Student: How does a nanobody grip a helical surface where leucines and methionines lie among lysines and glutamates? It has to cover greasy side chains while accommodating the charges beside them. The target is serine--tRNA ligase from a Marine Group I thaumarchaeote, possibly just one domain of it.

Target sequence: MKNRQRKNLRRQGAIERIEPTIEKYEKILPAEKELLKLMRKEKDLPPNNIPMMEKKIKQFEKKLERAKNTLENTKANLNG

Starting nanobody: QVQLQESGGGLVQPGGSLRLSCAASGSGFTIHHMGWYRQDPGKGRELVALIDSYDFPDYAGSVKGRFTISRDNAKNTVYLEMSSLKPEDTAVYYCNAFATGPSGKFKLFWGQGTQVTVSS

In silico complex, binder last:
């Protein structure tokens, strides 16, 4: 009982730290994707600028996926 | 309307430092991203650094570790701290802003440019 309550408090604290990260990337990704669409229409941009933006968006998607997986696993352990 | 005014360019020796500033002015718009591009004569504009409204920076590989972009959202101003400058950094540096106007459509704005020259 006492050790289970301490583990659950630590897990709840981790959840509260992970959720702002998820909110951050969920707001950023649509705006960055719209910027990339505008950049693709701009004929004077250097070729490497677009691959750099594509790499950044992929990196953000991976960070969001990892944060969501960590949150899901932490919540599953809280219930178990 | 959005007007972008760059400042801080100049002539500097290799290994030197410069700080560029770009102030956005105007009303009826929301700026989402600001950044710096540079252009050599006879070439296209190259993205140097970008910063979003969440203060997340991104850099071209050639300037990573040497340049730092920052943003003051309250002043709609972006800064580029350039250090360890090299002759290949010589270019006209253009400020850029990506914004939403009163109609809700995205607009891309450019400054007039500021010259940076790195030479002995």
């Amino acid at each position: 009982m006492k050790n289970r309550q301490r583990k659950n408090l630590r897990r709840q604290g981790a959840i509260e730290r992970i959720e702002p990260t998820i909110e951050k990337y969920e707001k950023i990704l649509p705006a960055e994707k719209e910027l990339l669409k505008l950049m693709r229409k701009e004929k004077d941009l250097p070729p490497n600028n677009i691959p750099m933006m594509e790499k950044k968006i992929k990196q953000f998607e991976k960070k969001l996926e990892r944060a969501k997986n960590t949150l899901e696993n932490t919540k599953a352990n809280l219930n178990g | 309307q959005v007007q972008l005014q760059e400042s801080g360019g100049g002539l500097v020796q290799p290994g030197g430092s410069l700080r560029l500033s770009c102030a956005a002015s105007g009303s009826g718009f929301t700026i989402h991203h600001m950044g710096w591009y540079r252009q050599d004569p006879g070439k296209g504009r190259e993205l140097v650094a970008l910063i979003d409204s969440y203060d997340f920076p991104d850099y071209a590989g050639s300037v990573k570790g040497r340049f730092t972009i920052s943003r003051d959202n309250a002043k709609n101003t972006v800064y580029l701290e350039m250090s360890s400058l090299k002759p290949e950094d010589t270019a006209v540096y253009y400020c850029n802003a990506f914004a939403t106007g009163p109609s809700g459509k995205f607009k891309l704005f450019w400054g007039q440019g500021t010259q940076v020259t790195v030479s002995s």

Tutor: Every complex we discuss is a computed model, so the outcomes are predictions too, not measurements. Residues are numbered sequentially along each chain, without an antibody numbering scheme. Each round is made from, and compared with, the best design so far, which we call the working design.

Student: The first round changes binder His33 to Asp, in the CDR1 loop. What happens?

Tutor: The modelled interface improves greatly, and Asp33 enters the working design. Histidine lies against target Ala31, Glu32 and Leu35, with a hydrogen bond to Glu32. Aspartate keeps Leu35 but puts a negative charge near Glu32, so its own contacts do not explain the gain. A wider adjustment may contribute: binder Tyr37 leaves target Leu45 for Pro46 and Asn49, hydrogen bonding to Asn49 as binder Leu47 loses its backbone bond there.

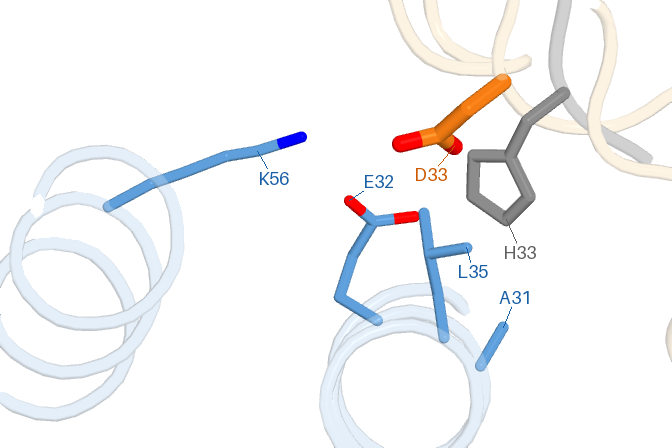
His33 to Asp, with the old side chain gray, the new one orange, and target Ala31, Glu32, Leu35 and Lys56 blue. These views use one predicted model apiece and draw its polar contacts as dashes; some don't hold up in repeat predictions, and the text doesn't count them.

Student: What about Asp52 to Val, in CDR2?

Tutor: That is expected to hurt, so Asp52 stays. Valine touches target Ile28, Glu32, Lys56 and Phe60, but gives up aspartate's salt bridge to Lys56, and binder Tyr37 loses its new contacts. A purely greasy group may be poorly suited to a place between two charged residues.

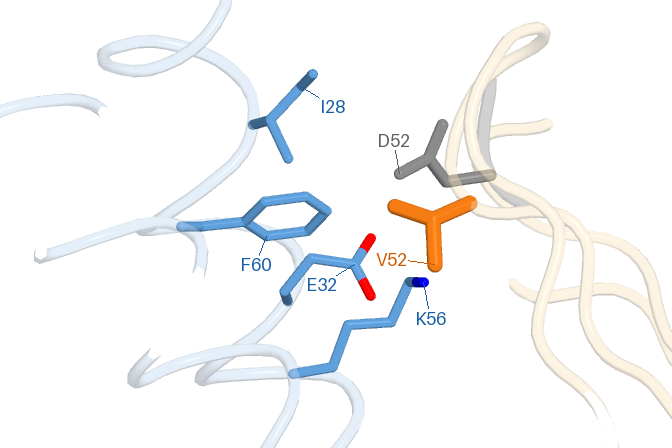
Asp52 to Val, beside target Ile28, Glu32, Lys56 and Phe60.

Student: And Asp58 to Ser, in the same loop?

Tutor: The modelled interface improves, and Ser58 is carried forward. Both side chains rest on target Met52, while binder Phe56 gains contact with target Lys56. Perhaps a small neutral group is easier than a charge to shield from water beside methionine.

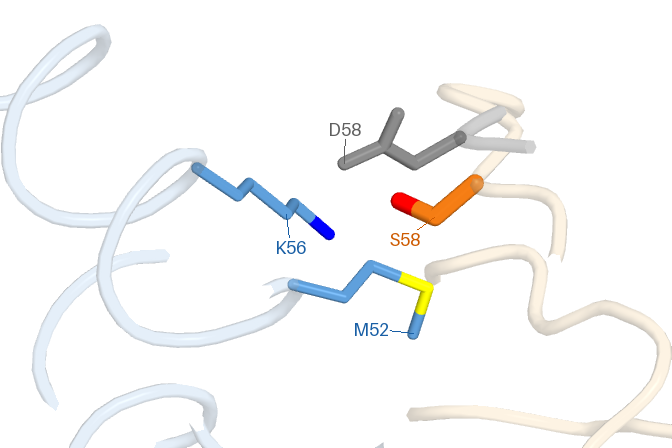
Asp58 to Ser, with target Met52 and Lys56.

Student: How does Tyr54 to Asp fare, also in CDR2?

Tutor: The prediction is essentially unchanged, and the working design keeps Tyr54. Aspartate preserves the contacts with target Lys24 and Ile28 and adds a salt bridge to Lys24, while binder Tyr37 loses its packing against target Asn49. Exposed salt bridges often yield little, because water already satisfies both partners.

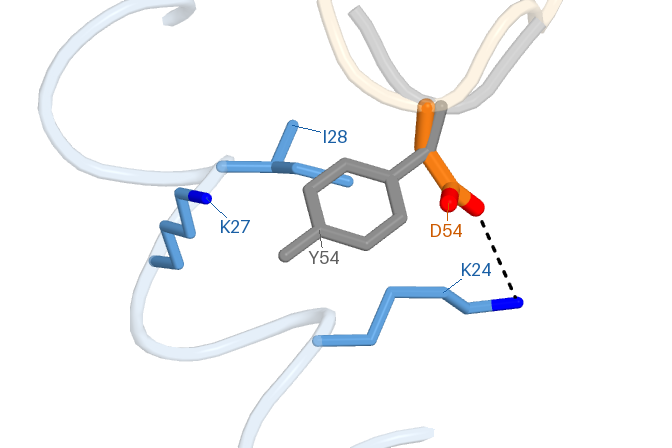
Tyr54 to Asp, near target Lys24, Lys27 and Ile28.

Student: Suppose Leu50 to Phe and Tyr54 to Gln in CDR2 come with Phe98 to Leu in CDR3.

Tutor: The modelled interface deteriorates sharply, and none is kept. Leu50 only grazes target Met39, and phenylalanine finds no steady partner. Gln54 holds target Ile28 but loses Lys24. Leu98 trades target Glu34, Leu35 and Leu38 for Met39. Losing that aromatic coverage may matter, but the three effects cannot be separated.

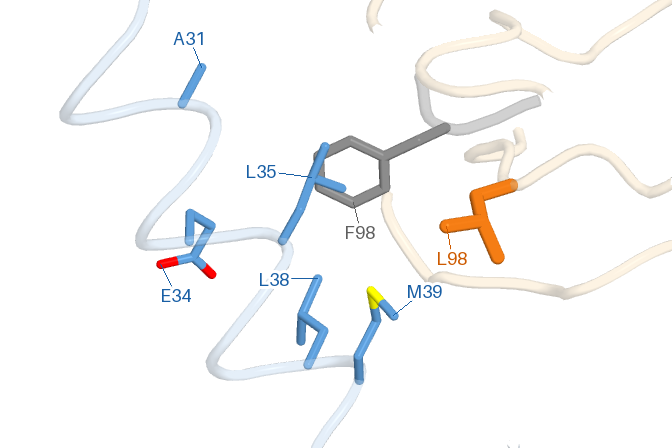
Phe98 to Leu, with target Ala31, Glu34, Leu35, Leu38 and Met39.

Student: What does Phe106 to Tyr do in CDR3?

Tutor: It is expected to make little difference, so Phe106 remains. Either ring lies against target Glu34. Tyrosine also reaches Ala31, while binder Tyr37 loses packing with target Asn49. The extra hydroxyl seems tolerated, but gains no hydrogen bond to the target.

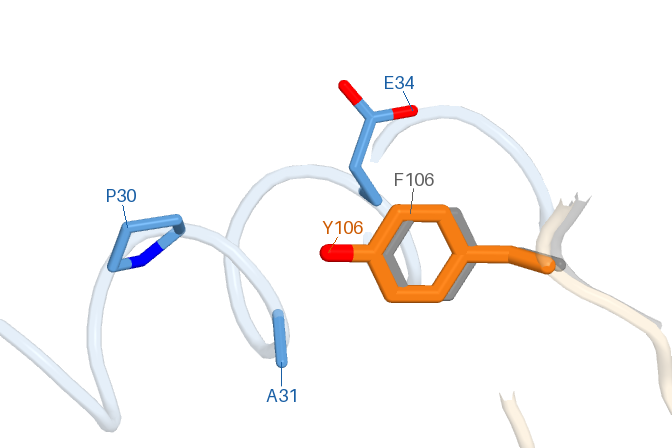
Phe106 to Tyr, beside target Pro30, Ala31 and Glu34.

Student: Back in CDR2, what about Asp52 to His?

Tutor: This replacement is expected to hurt badly and is dropped. Histidine touches target Ile28, but the salt bridge to Lys56 goes. As with valine, binder Tyr37 lets go of target Pro46 and Asn49, and new backbone hydrogen bonds elsewhere do not compensate. The ring may be too bulky for this position.

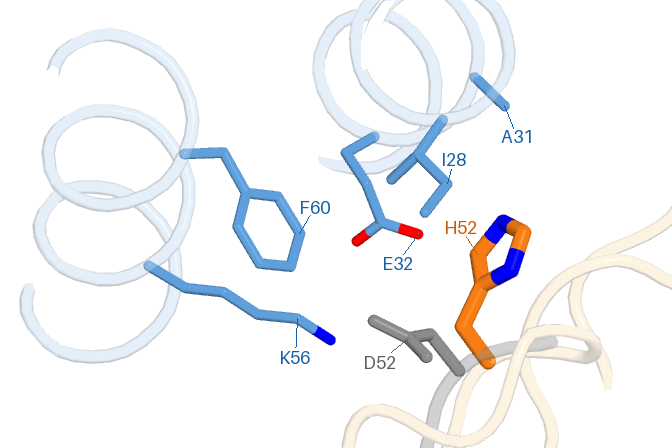
Asp52 to His, among target Ile28, Ala31, Glu32, Lys56 and Phe60.

Student: The next round combines Tyr54 to Met, Phe56 to Tyr and Phe98 to His.

Tutor: Together they make the modelled interface deteriorate, so the working design stands. In CDR2, Tyr56 keeps target Lys56 and Phe60 and adds a hydrogen bond to Gln59, while Met54 retains Ile28 without Lys24. His98 exchanges target Glu34, Leu35 and Leu38 for Met39. The lost packing plausibly outweighs the new bond, though no single replacement can be blamed.

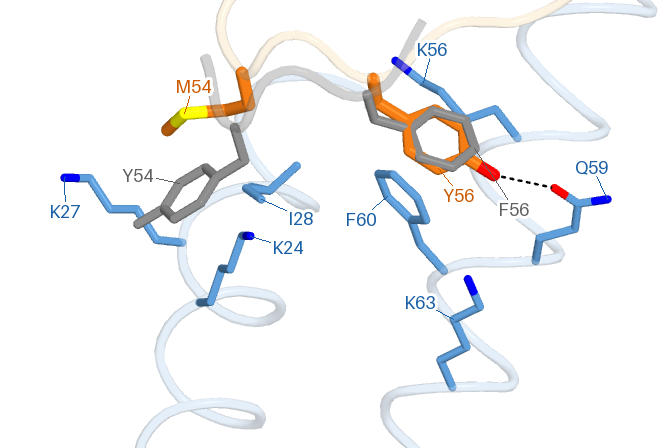
Phe56 to Tyr and Tyr54 to Met, with target residues including Lys24, Ile28, Lys56, Gln59 and Phe60.

Student: And Leu108 to Val, in CDR3?

Tutor: That is expected to help, and Val108 joins the working design. Leucine touches target Leu38 and Leu45, whereas the shorter valine meets Glu42. Those contacts offer no clear explanation, although a smaller side chain might let its neighbours settle more comfortably.

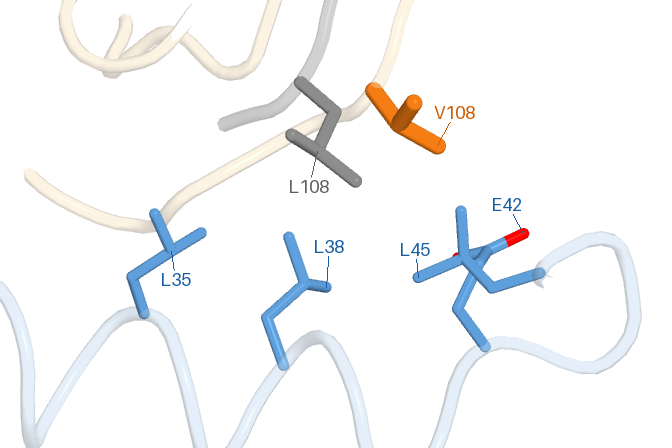
Leu108 to Val, near target Leu35, Leu38, Glu42 and Leu45.

Student: What follows from Asp33 to Asn, Tyr54 to Phe and Lys107 to Arg, one in each CDR?

Tutor: The modelled interface deteriorates greatly, and all three are discarded. In the working design, Asp33 now forms a salt bridge with target Lys56 as well as touching Leu35. Neutral Asn33 merely brushes Leu35 and Met53. Phe54 keeps target Ile28 but moves from Lys24 toward Ala31 and Glu32, and Arg107 loses lysine's faint contact with target Leu38. The whole binder shifts. Losing the bridge is a plausible cause, but this round does not isolate it.

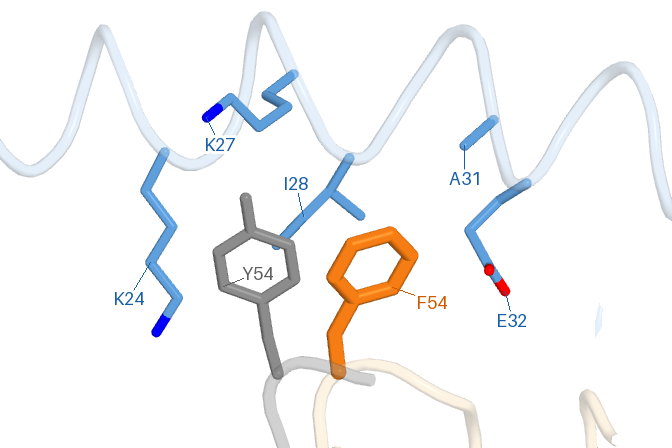
Tyr54 to Phe, with target Lys24, Lys27, Ile28, Ala31 and Glu32.

Student: How about Asp52 to Glu, Tyr54 to Asp and Phe98 to Tyr?

Tutor: The combination is expected to hurt severely and is not adopted. Beforehand, Asp52 pairs with target Lys56, Tyr54 covers Lys24 and Ile28, and Phe98 sits against Leu35, Met39 and Leu45. Afterwards the binder cannot be placed reliably, leaving no new contacts to interpret. Asp54 alone is neutral in an earlier round, which casts some suspicion on the other replacements or on their combination.

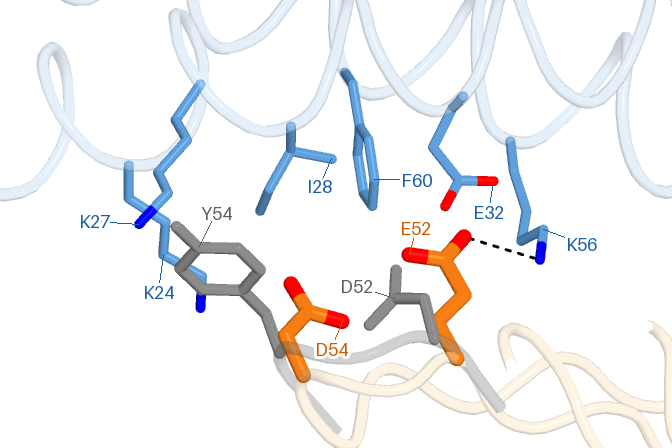
Asp52 to Glu and Tyr54 to Asp, with target residues including Lys24, Ile28, Glu32 and Lys56.

Student: What does His32 to Gln do in CDR1?

Tutor: The modelled interface deteriorates markedly, so His32 stays. Histidine has no stable contact with the target, while glutamine reaches target Leu35. However, the binder shifts: its Asp33 loses target Leu35 and the Lys56 bridge, and its Tyr37 loses Leu45. A new contact can come at the expense of an established arrangement.

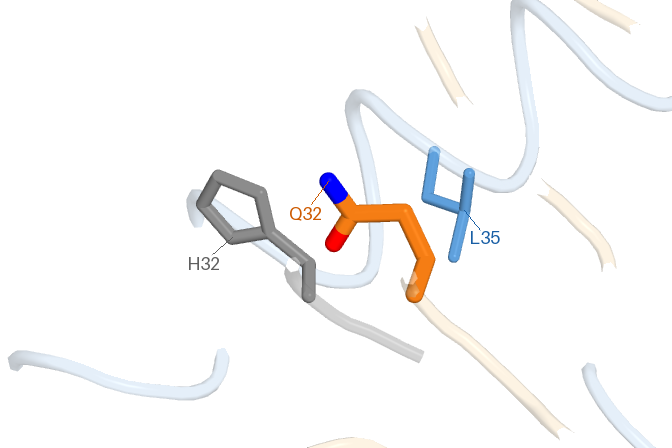
His32 to Gln, beside target Leu35.

Student: And Lys105 to Thr, in CDR3?

Tutor: It is expected to hurt, and Lys105 is retained. Neither side chain makes lasting contact with the target, yet the binder moves, and its Asp33 and Tyr37 lose the same contacts as in the previous round. The effect seems indirect, perhaps because branched threonine favors a different loop shape.

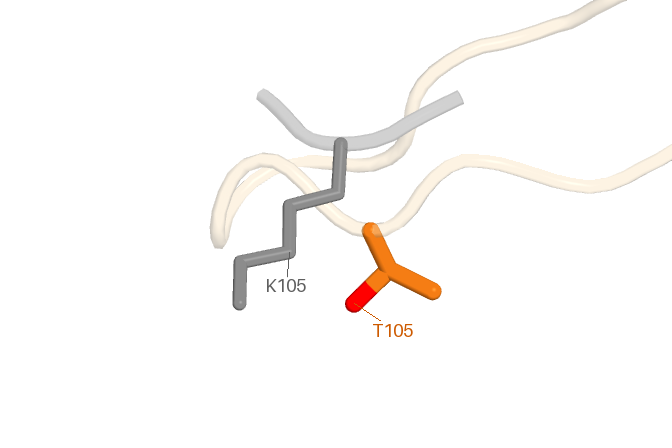
Lys105 to Thr, with the old binder laid onto the new pose and no target residue near enough to draw.

Student: What happens with Asp52 to Asn, Tyr54 to Asp and Tyr59 to Glu, all in CDR2?

Tutor: The modelled interface improves, and all three enter the working design. Asn52 gives up the bridge to target Lys56, but also removes a negative charge near Glu32. Where Tyr54 lies on target Lys24 and Ile28, Asp54 forms salt bridges with Lys24 and Lys63, hydrogen bonds to Tyr25, and nestles against Tyr25 and Phe60. Binder position 59 only skims target Met52 either way. Since Asp54 alone makes little difference earlier, its value may depend on its neighbours, and the credit belongs to the set.

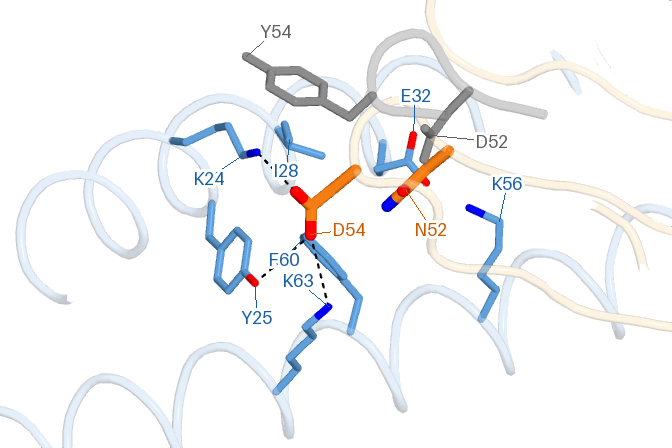
Tyr54 to Asp and Asp52 to Asn, with target residues including Lys24, Tyr25, Glu32, Lys56 and Lys63.

Student: What about Asp33 to Tyr, in CDR1?

Tutor: That is expected to hurt greatly, so Asp33 remains. Aspartate touches target Leu35 and pairs with Lys56, whereas the tyrosine variant has no trustworthy placement. A large neutral ring may suit neither the space nor the charge, consistent with histidine's poorer showing here.

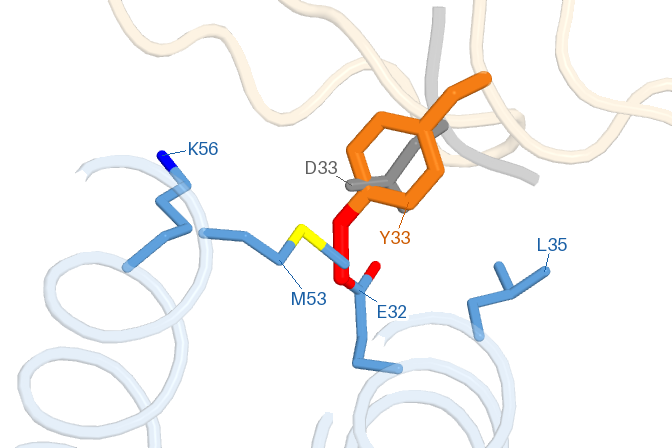
Asp33 to Tyr, with target Glu32, Leu35, Met53 and Lys56.

Student: And next door, His32 to Asn?

Tutor: The modelled interface deteriorates steeply, and histidine is kept. Asparagine makes fuller contact with target Ala31, which histidine only grazes. Elsewhere, binder Tyr37 loses its hydrogen bond to target Asn49, and binder Leu50 leaves Met53 and Lys56. Both replacements of His32 suggest that it supports the interface indirectly.

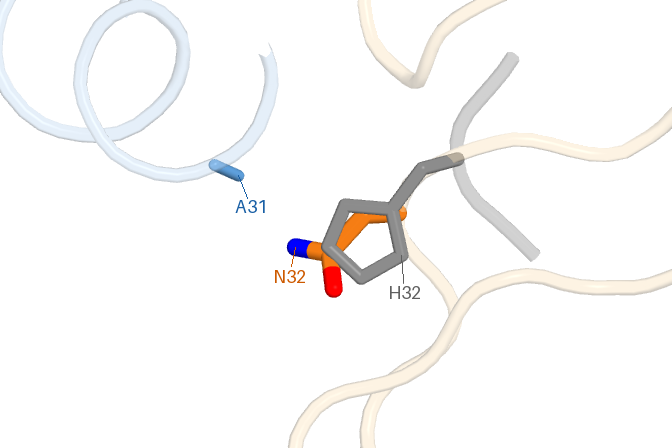
His32 to Asn, beside target Ala31.

Student: How does Leu50 to Ser fare in CDR2?

Tutor: It is expected to hurt a great deal and is set aside. Leucine lies against target Met53 and Lys56, while serine offers only a hydrogen bond to Lys56. Lysine has a long hydrocarbon stem, and covering it along with methionine is probably worth more than that bond.

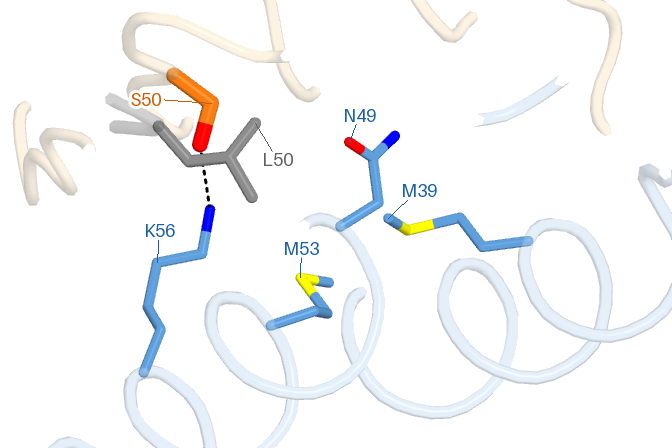
Leu50 to Ser, near target Met39, Asn49, Met53 and Lys56.

Student: And Phe106 to Met, in CDR3?

Tutor: The modelled interface deteriorates strongly, leaving Phe106 in place. Both residues touch target Ala31, Glu34, Leu35 and Leu38, so the local partners do not explain it. Farther away, binder Leu47 loses its backbone hydrogen bond to target Asn48, and binder Leu50 loses Met53 and Lys56. A rigid ring may position the binder better than a flexible chain, which fits the earlier tolerance of tyrosine.

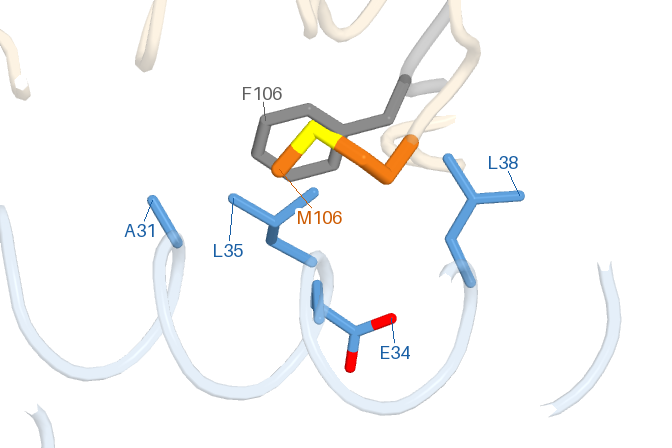
Phe106 to Met, against target Ala31, Glu34, Leu35 and Leu38.

Student: Which design comes out best overall?

Tutor: The one carrying His33 to Asp, Asp52 to Asn, Tyr54 to Asp, Asp58 to Ser, Tyr59 to Glu and Leu108 to Val. Its modelled interface improves greatly on the starting one and is predicted with confidence.

Final sequence: QVQLQESGGGLVQPGGSLRLSCAASGSGFTIHDMGWYRQDPGKGRELVALINSDDFPSEAGSVKGRFTISRDNAKNTVYLEMSSLKPEDTAVYYCNAFATGPSGKFKVFWGQGTQVTVSS

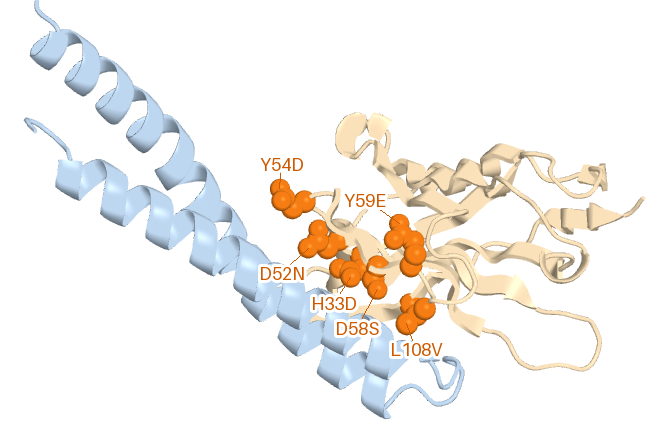
The whole final complex, with the target pale blue, the binder pale orange, and side chains that differ from the start as orange spheres.

Student: So what does this target want from a binder?

Tutor: The predictions favor hydrophobic coverage combined with short acids placed to meet lysines. Binder Asp33 pairs with target Lys56 despite nearby Glu32, and binder Asp54, in the company of Asn52 and Glu59, reaches target Lys24 and Lys63.

For coverage, they favor an aromatic ring at binder position 106 over target Ala31, Glu34, Leu35 and Leu38, and leucine at 50 against Met53 and Lys56. Binder Phe98 covers target Leu35, Met39 and Leu45, and binder Phe56 covers Lys56, Gln59, Phe60 and Lys63, though neither is replaced on its own. The framework contributes too: Tyr37 and Leu47 hydrogen bond to target Asn49 and Asn48 respectively, and Trp110 rests on target Leu45.

Around these contacts, the predictions favor small polar residues at binder positions 52 and 58, valine at 108, and keeping His32 and Lys105, which scarcely meet the target. They argue against rings at 33, valine or histidine at 52, serine at 50 and methionine at 106, and against gaining one local contact at the cost of the wider fit.